The target is the carboxy-terminal processing protease CtpA.

Target sequence: MHEQLLTSVLSDLNSSSVDITSSAVISTDGLPIAHLLPDSVDADRVGAMSAALLALGNRTTRELACGELEQVIVKGKTGYTLLIQAGGSNVLCLTAKESAKLGLILLDARRAARSIVDITK

Starting nanobody, numbered sequentially along the chain: QVQLQESGGGLVQPGGSLRLSCAASGSISSFDFMGWYRQDPGKGRELVALIESDGETNYAGSVKGRFTISRDNAKNTVYLEMSSLKPEDTAVYYCNAKRRLSKSRYESFWGQGTQVTVSS

Folding the sequences together gives this model.
């Protein structure tokens, strides 16, 4: 029964910066566990895309000897999608505006990821 | 604008108990979630416990089994009963209330905080 606690963490994350636009907690196999996403966004597709990106990220860091994957950053012309490891079982997915200061967003995201680990362990 | 006021903090020995109260200036039944957070100096606030408008409760793993959140709609008050307190529970405890604004956003209201210190 973690969904409501996770929703509160996501709410706090979304409010921590005007540049953060949406967020979700996704299991490593692609299941959305909690999310604050706009109506136009399909949570199941976000889960599937996140799992695929994580799988490729893990393979890349292994093949190129970069150590364990910590995060995936996808930068588009108008914004970012960030995937942050939240323990061994979950990933935090968030979107941010192009204007975001990535270092500051990552600080907030890592704090939220630690909360997710505490809730789900 | 709803205002939240915490009380009940203080100094307690390890293994002890405290009860925190959060009084709202308006009806607490209008919120989707109410809860307690805590914060060490220089760190972010961490979620401790939530209670929904229908009374369903949820706890962070670090406090499950030791803390109990409850609400009294008639008094517009939310409580946190803390037992088996440990030094790591030392923090400023904040009351929070959330009301949904949209599918992607909640409105959030915060109290001023109450200090809990667990020390010999």

All structures and binding outcomes described here come from computational prediction, and none has been measured.

The first candidate combines Leu50Pro in CDR2 of the binder with Ser104Asp in CDR3. Leu50 rests against target Gln4, Leu5 and Ser8, while Ser104 touches target Leu37 and makes a backbone hydrogen bond to Asn14. The pair is predicted to impair binding severely, and no reliable complex emerges. Proline may distort the strand, or aspartate may sit badly near target Asp39, but their effects cannot be separated.

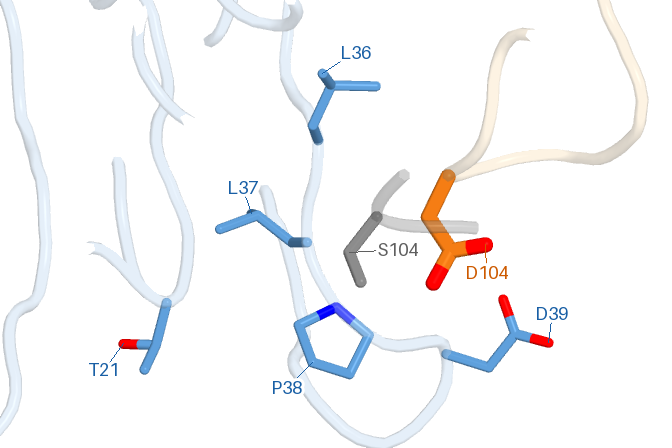
Ser104Asp is shown near target Leu36, Leu37, Pro38 and Asp39, with the old side chain gray, the new one orange and target residues blue. In every panel, a dashed line is a polar contact in that particular model; only those that persist from model to model count as bonds in the text.

Tyr59His changes a CDR2 residue that only grazes target Leu5. The substitution is predicted to be harmless but brings no gain, so the starting sequence remains the working design. Histidine makes the same marginal contact, which suggests that little depends on which ring is present.

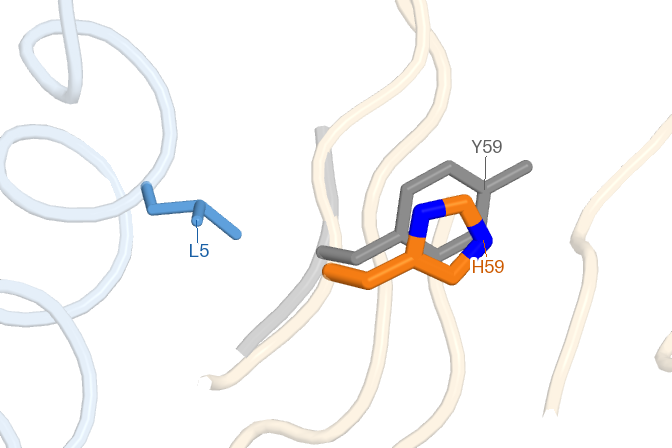
Tyr59His is shown beside target Leu5.

Lys98Val replaces a CDR3 lysine that hydrogen bonds to target Ser8, lies against Ser11 and forms a salt bridge with Asp12. The result is a large predicted loss, and the binder cannot be placed with confidence. Valine is short and nonpolar, so it probably leaves this polar stretch of the target helix without a partner.

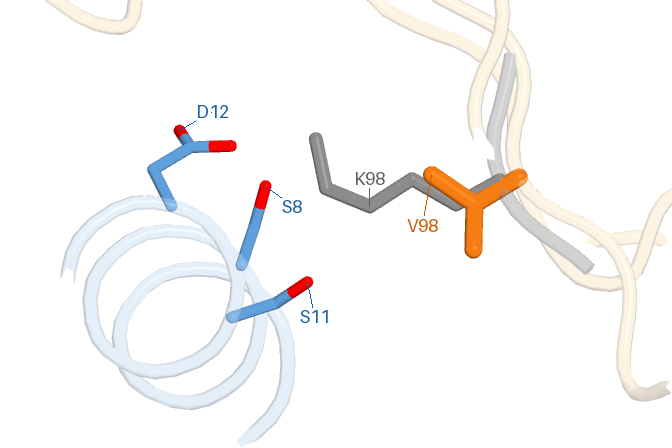
Lys98Val is laid onto the earlier design's pose, with target Ser8, Ser11 and Asp12.

Lys98Arg exchanges the same lysine, the partner of target Ser8, Ser11 and Asp12, for another basic residue. It is predicted to be very harmful and yields no dependable pose. Positive charge alone appears insufficient: the broad, flat guanidinium group may not fit where the compact amine of lysine does.

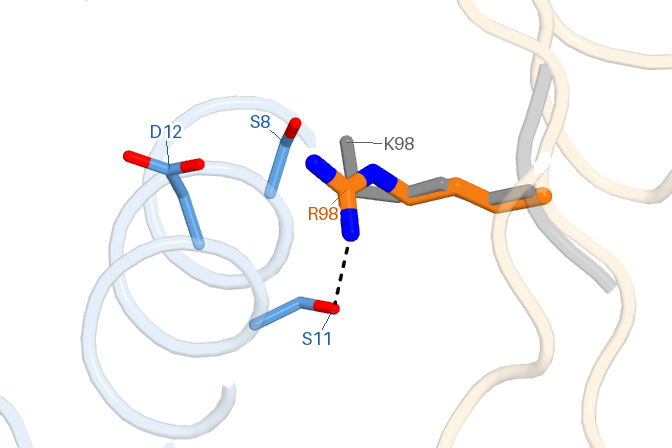
Lys98Arg is shown with target Ser8, Ser11 and Asp12.

The next candidate makes two CDR2 substitutions, Glu52Tyr and Asn58Ser. Glu52 contacts target Gln4, and Asn58 contacts target Leu5. Together they are predicted to impair binding, and the arrangement of the complex becomes uncertain. Tyrosine could crowd Gln4 and serine could fall short of Leu5, but neither can be blamed individually.

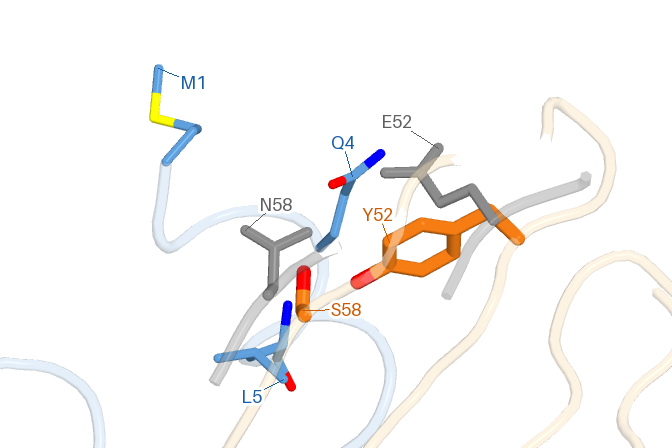
Glu52Tyr and Asn58Ser are shown with target Met1, Gln4 and Leu5.

Lys98Thr puts a small hydroxyl-bearing residue in place of the lysine that reaches target Ser8, Ser11 and Asp12. A large loss is predicted, with no trustworthy placement of the binder. Threonine can form hydrogen bonds but lacks length and charge. Taken with valine and arginine, it suggests that this site needs the reach, charge and slender shape of lysine together.

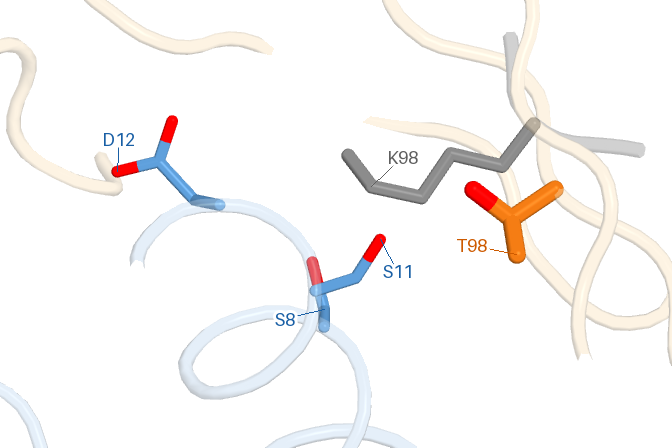
Lys98Thr is shown beside target Ser8, Ser11 and Asp12.

Leu50Ser alters the binder leucine that lies across target Gln4, Leu5 and Ser8. This substitution is predicted to be harmful, and its contacts cannot be assigned reliably. Serine, like proline, offers less nonpolar surface to the helix, so lost packing is a plausible cause.

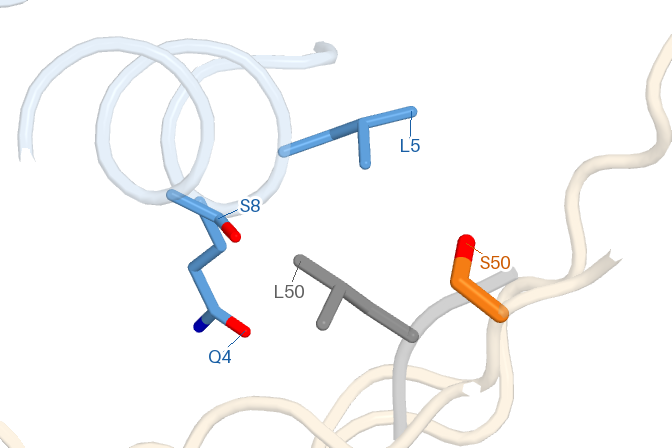
Leu50Ser is shown with target Gln4, Leu5 and Ser8.

Asn58Phe introduces an aromatic ring where the binder's asparagine touches target Leu5. It is predicted to impair binding. Phenylalanine still rests against Leu5, so the contacts do not explain the loss. A hydrophobic neighbor on the target does not guarantee that a larger hydrophobic residue will help.

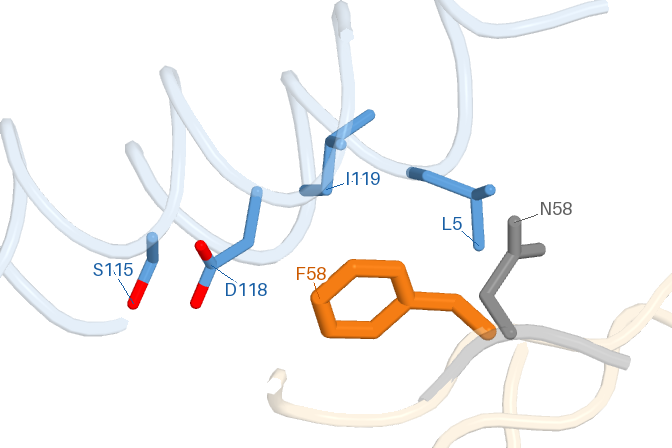
Asn58Phe is shown with target Leu5, Ser115, Asp118 and Ile119, with the old binder laid onto the new pose.

Lys103Asn and Tyr106Asp come together in CDR3. Lys103 forms a salt bridge with target Asp39, and Tyr106 sits against target Thr7, Ser11 and Leu36. The candidate is predicted to be very harmful, and no convincing complex is found. It removes both an ion pair and a ring that spans the target's helix and strand, and either change could be responsible.

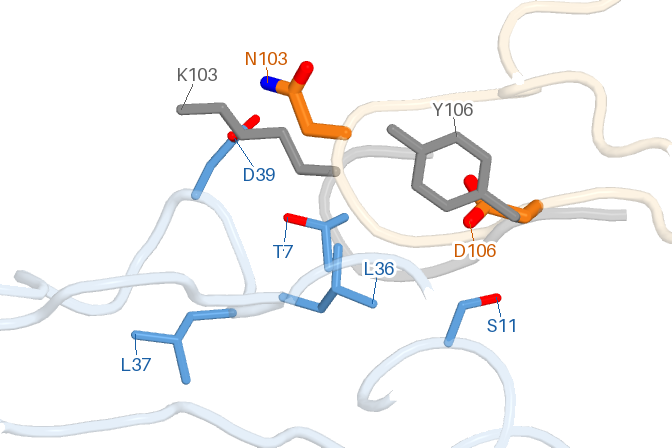
Lys103Asn and Tyr106Asp are laid onto the earlier design's pose, with target Thr7, Ser11, Leu36, Leu37 and Asp39.

Glu52Thr shortens the CDR2 side chain that leans on target Gln4. It is predicted to improve binding, and this candidate becomes the working design. Threonine keeps the Gln4 contact, adds a hydrogen bond to it and also touches target Leu5. The binder shifts, bringing its Phe33 onto target Ser8, while its Glu56 meets Leu5 and hydrogen bonds to His2. Binder Tyr37 gives up its hydrogen bond to Ser8, binder Leu47 leaves Leu5, and binder Glu46 moves away from the like charge of target Asp118. A compact residue with both a hydroxyl and a methyl group probably suits the adjacent polar and nonpolar side chains, and reduced repulsion may contribute.

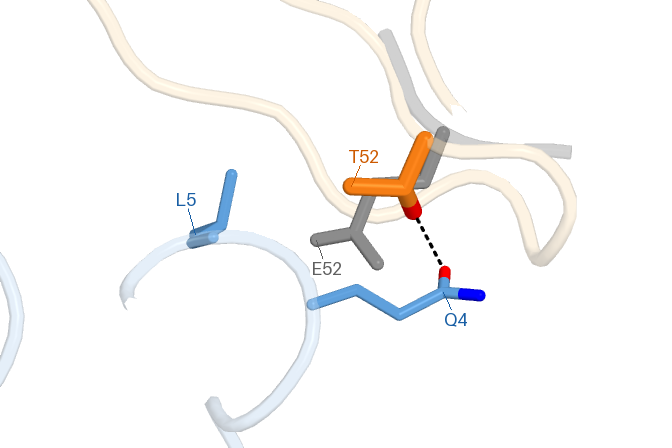
Glu52Thr is shown with target Gln4 and Leu5, with the old binder laid onto the new pose.

Asn58Glu changes a binder residue that now touches target Leu5 and Ile119. Predicted binding is essentially unchanged, and the substitution is not kept. Glutamate lies against target His2, Gln4 and Leu5 and hydrogen bonds to the backbone of Gln4 and Leu5. The pose shifts, restoring the Ser8 bond of binder Tyr37 and the Leu5 contact of binder Leu47. However, binder Glu46 again approaches target Asp118, binder Phe33 leaves Ser8, and Thr52 loses its Gln4 hydrogen bond and Leu5 contact. The gains and losses plausibly cancel.

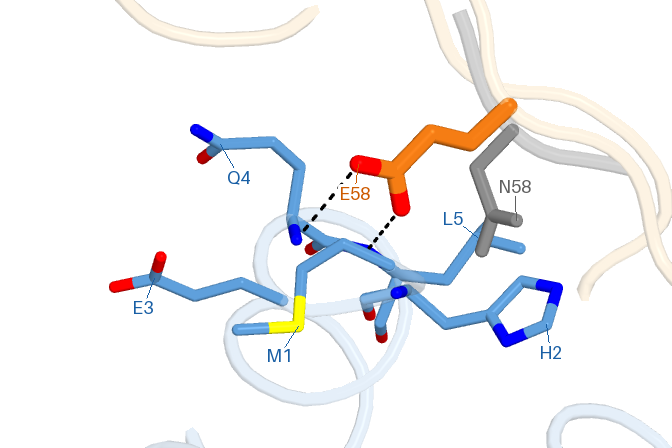
Asn58Glu is shown with target Met1 through Leu5, with the old binder laid onto the new pose.

Ser104Thr adds a methyl group to a CDR3 residue that, in the working design, contacts target Leu37. The substitution is predicted to be helpful and is carried forward with Thr52. Threonine fits against target Leu36, Leu37 and Pro38 and makes a backbone hydrogen bond to Asn14. Next to it, binder Arg105 regains its contact with target Asn14 and its hydrogen bonds to the backbone of Asn14 and Ile20. The branched side chain likely fills this nonpolar patch better and steadies the loop.

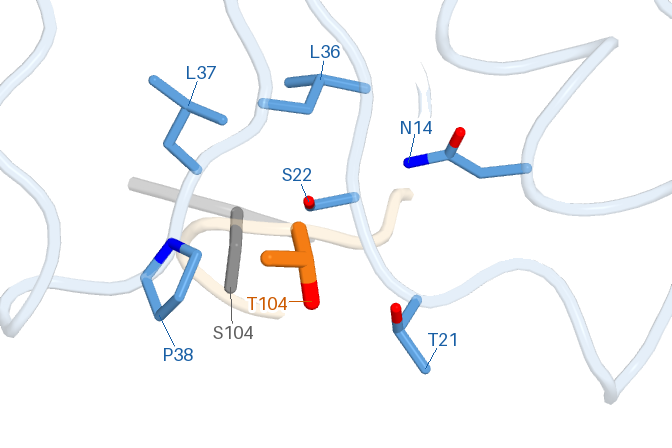
Ser104Thr is shown with target Asn14, Thr21, Ser22, Leu36, Leu37 and Pro38.

Tyr106Gln replaces the CDR3 ring that lies on target Thr7, Ser11 and Leu36 with a flexible amide. The predicted loss is large, and the binding mode is no longer well defined. Because this substitution comes alone, it points to the tyrosine itself, whose broad, rigid face probably supplies packing that neither glutamine nor aspartate can offer.

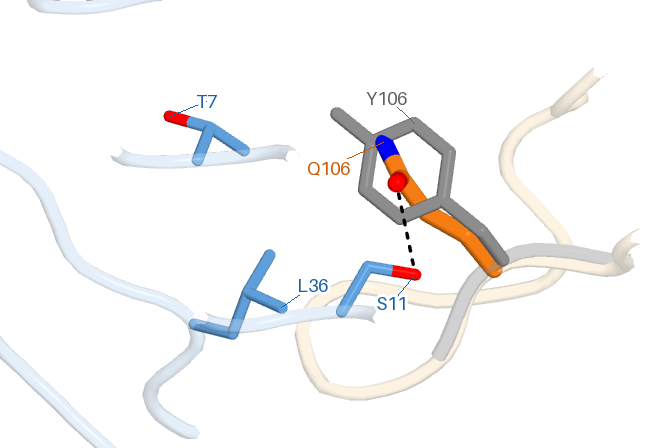
Tyr106Gln is shown with target Thr7, Ser11 and Leu36.

Glu56Met changes a CDR2 glutamate that hydrogen bonds to target His2 and touches both His2 and Leu5. It is predicted to impair binding. Methionine merely brushes target Met1 and Leu5, while binder Thr52 loses its Leu5 contact and binder Ser53 loses a hydrogen bond to Gln4. In this pose, the carboxylate may help hold CDR2 against the start of the target helix.

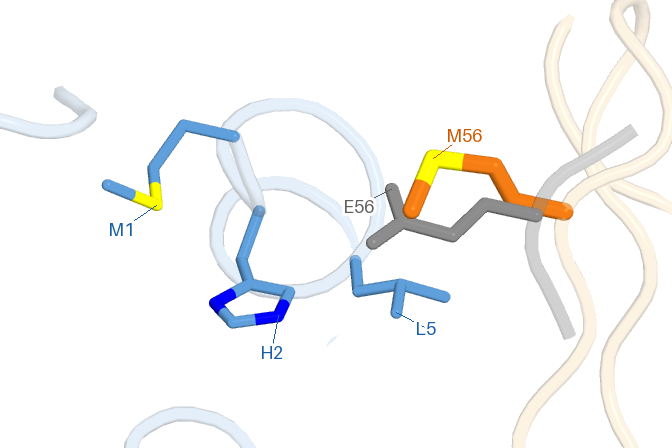
Glu56Met is shown with target Met1, His2 and Leu5.

Asp54Glu lengthens a CDR2 side chain that scarcely reaches target Gln4. The change is predicted to be harmless, without benefit, and the working design stays as it is. Glutamate does settle against Gln4, but this peripheral contact is perhaps too modest to offset its greater flexibility.

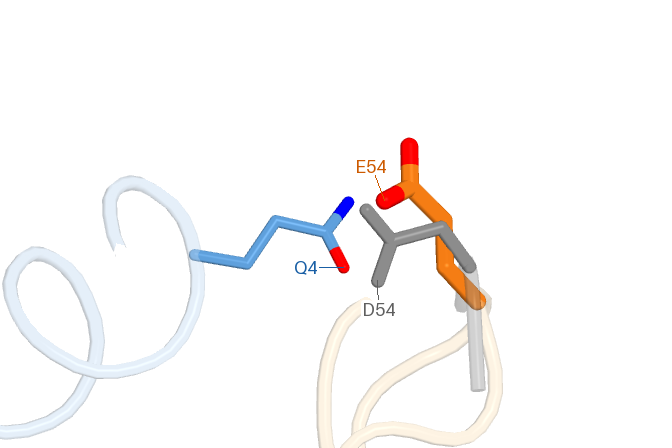
Asp54Glu is shown beside target Gln4.

Another candidate pairs Asn58Glu with Lys103Ser. Binder Asn58 touches target Leu5 and Ile119, and Lys103 forms the salt bridge with target Asp39. The result is a predicted gain, and both substitutions enter the working design. Glu58 again meets target His2, Gln4 and Leu5 and bonds to the backbone of Gln4 and Leu5. Ser103 hydrogen bonds to the backbone of target Leu37 and Asp39 and rests on Pro38. As the pose shifts, binder Tyr37, Leu47 and Leu50 recover their interactions with target Ser8, Leu5 and Gln4, respectively, while binder Phe33 leaves Ser8 and Thr52 loses its Gln4 hydrogen bond and Leu5 contact.

A carboxylate suits the free backbone amides at the start of a helix, and a small serine can approach a loop closely. The neutral result for Asn58Glu alone hints that Ser103 matters, but that candidate lacks Thr104, so the credit stays with the pair.

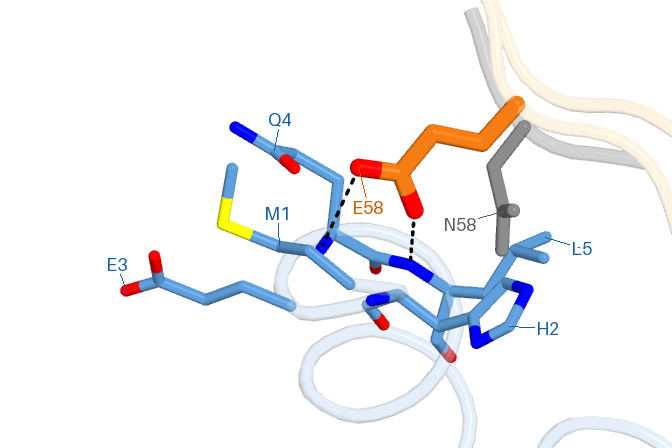
Asn58Glu is shown near target His2, Glu3, Gln4 and Leu5, with the old binder laid onto the new pose.

Met34Thr alters a CDR1 residue with no consistent contact to the target. It is predicted to be neutral and is not retained. Threonine does not engage the target either, which probably accounts for the lack of effect.

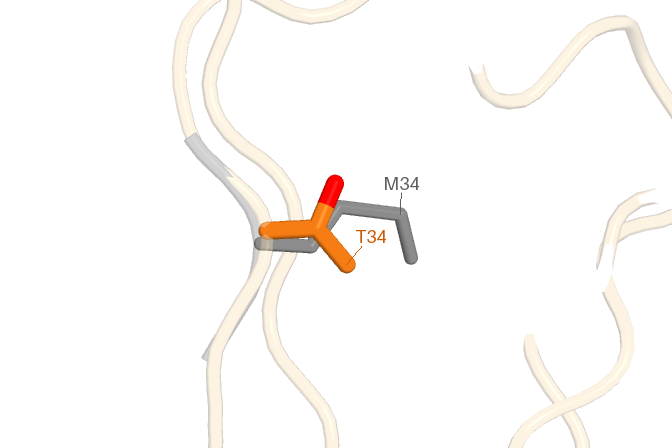
Met34Thr is shown with no target residue close enough to be drawn.

Glu58Leu replaces the binder glutamate that touches target His2, Gln4 and Leu5 and bonds to the helix backbone. Predicted binding stays about the same, so the working design keeps glutamate. Leucine contacts target Ile119 instead, and the pose moves. Binder Phe33 and Leu50 reach target Ser8 and Thr52 reaches Leu5, while binder Tyr37 loses its Ser8 bond, Leu47 leaves Leu5 and Leu50 leaves Gln4. The interface seems able to adopt alternative arrangements of similar merit.

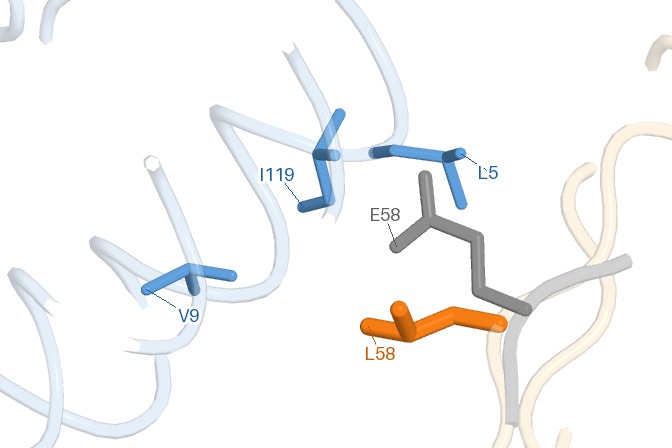
Glu58Leu is shown with target Leu5, Val9 and Ile119, with the old binder laid onto the new pose.

The best design overall carries Glu52Thr, Asn58Glu, Lys103Ser and Ser104Thr. It is predicted to bind far better than the starting nanobody, and its interface is modelled with confidence.

Final sequence: QVQLQESGGGLVQPGGSLRLSCAASGSISSFDFMGWYRQDPGKGRELVALITSDGETEYAGSVKGRFTISRDNAKNTVYLEMSSLKPEDTAVYYCNAKRRLSSTRYESFWGQGTQVTVSS

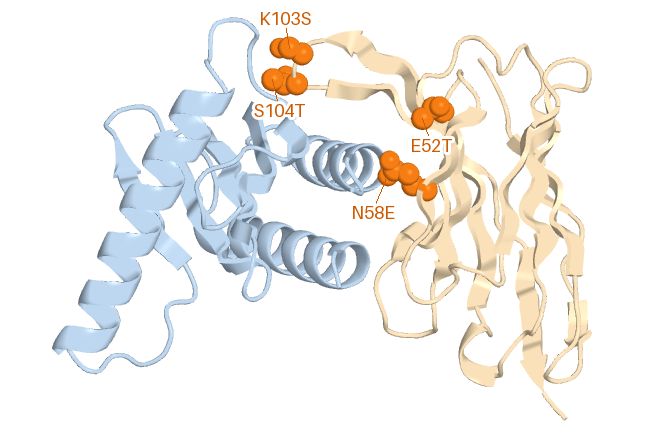
The whole final complex is shown with the target pale blue, the binder pale orange and the side chains that differ from the start as orange spheres.

The predictions favor a binder that covers the target helix from Gln4 to Asn14 and also engages the Leu36 to Asp39 segment. The clearest requirements are in CDR3: lysine at 98 for target Ser8, Ser11 and Asp12, and the tyrosine ring at 106 for Thr7, Ser11 and Leu36. Leucine at binder position 50 supplies nonpolar bulk against Gln4 and Leu5. Binder Phe33, Tyr37, Leu47 and Arg105 also line the modelled interface, although no candidate tests them.

Around this core, compact hydroxyl-bearing residues are favored: threonine at 52 beside target Gln4, threonine at 104 against Leu36 to Pro38, and serine at 103 on the target loop's backbone, the last in combination with glutamate at 58. Leucine does about as well as glutamate at 58, and the substitutions tried at binder positions 34, 54 and 59 make little difference.

The predictions argue against replacing binder Lys98, even with arginine, and against trading Tyr106 or Leu50 for smaller polar residues. They also disfavor phenylalanine at 58 and, at least while Glu56 bonds to target His2, methionine at 56. Added contacts are best judged across the whole interface, since a shift that creates a hydrogen bond in one place can break another elsewhere.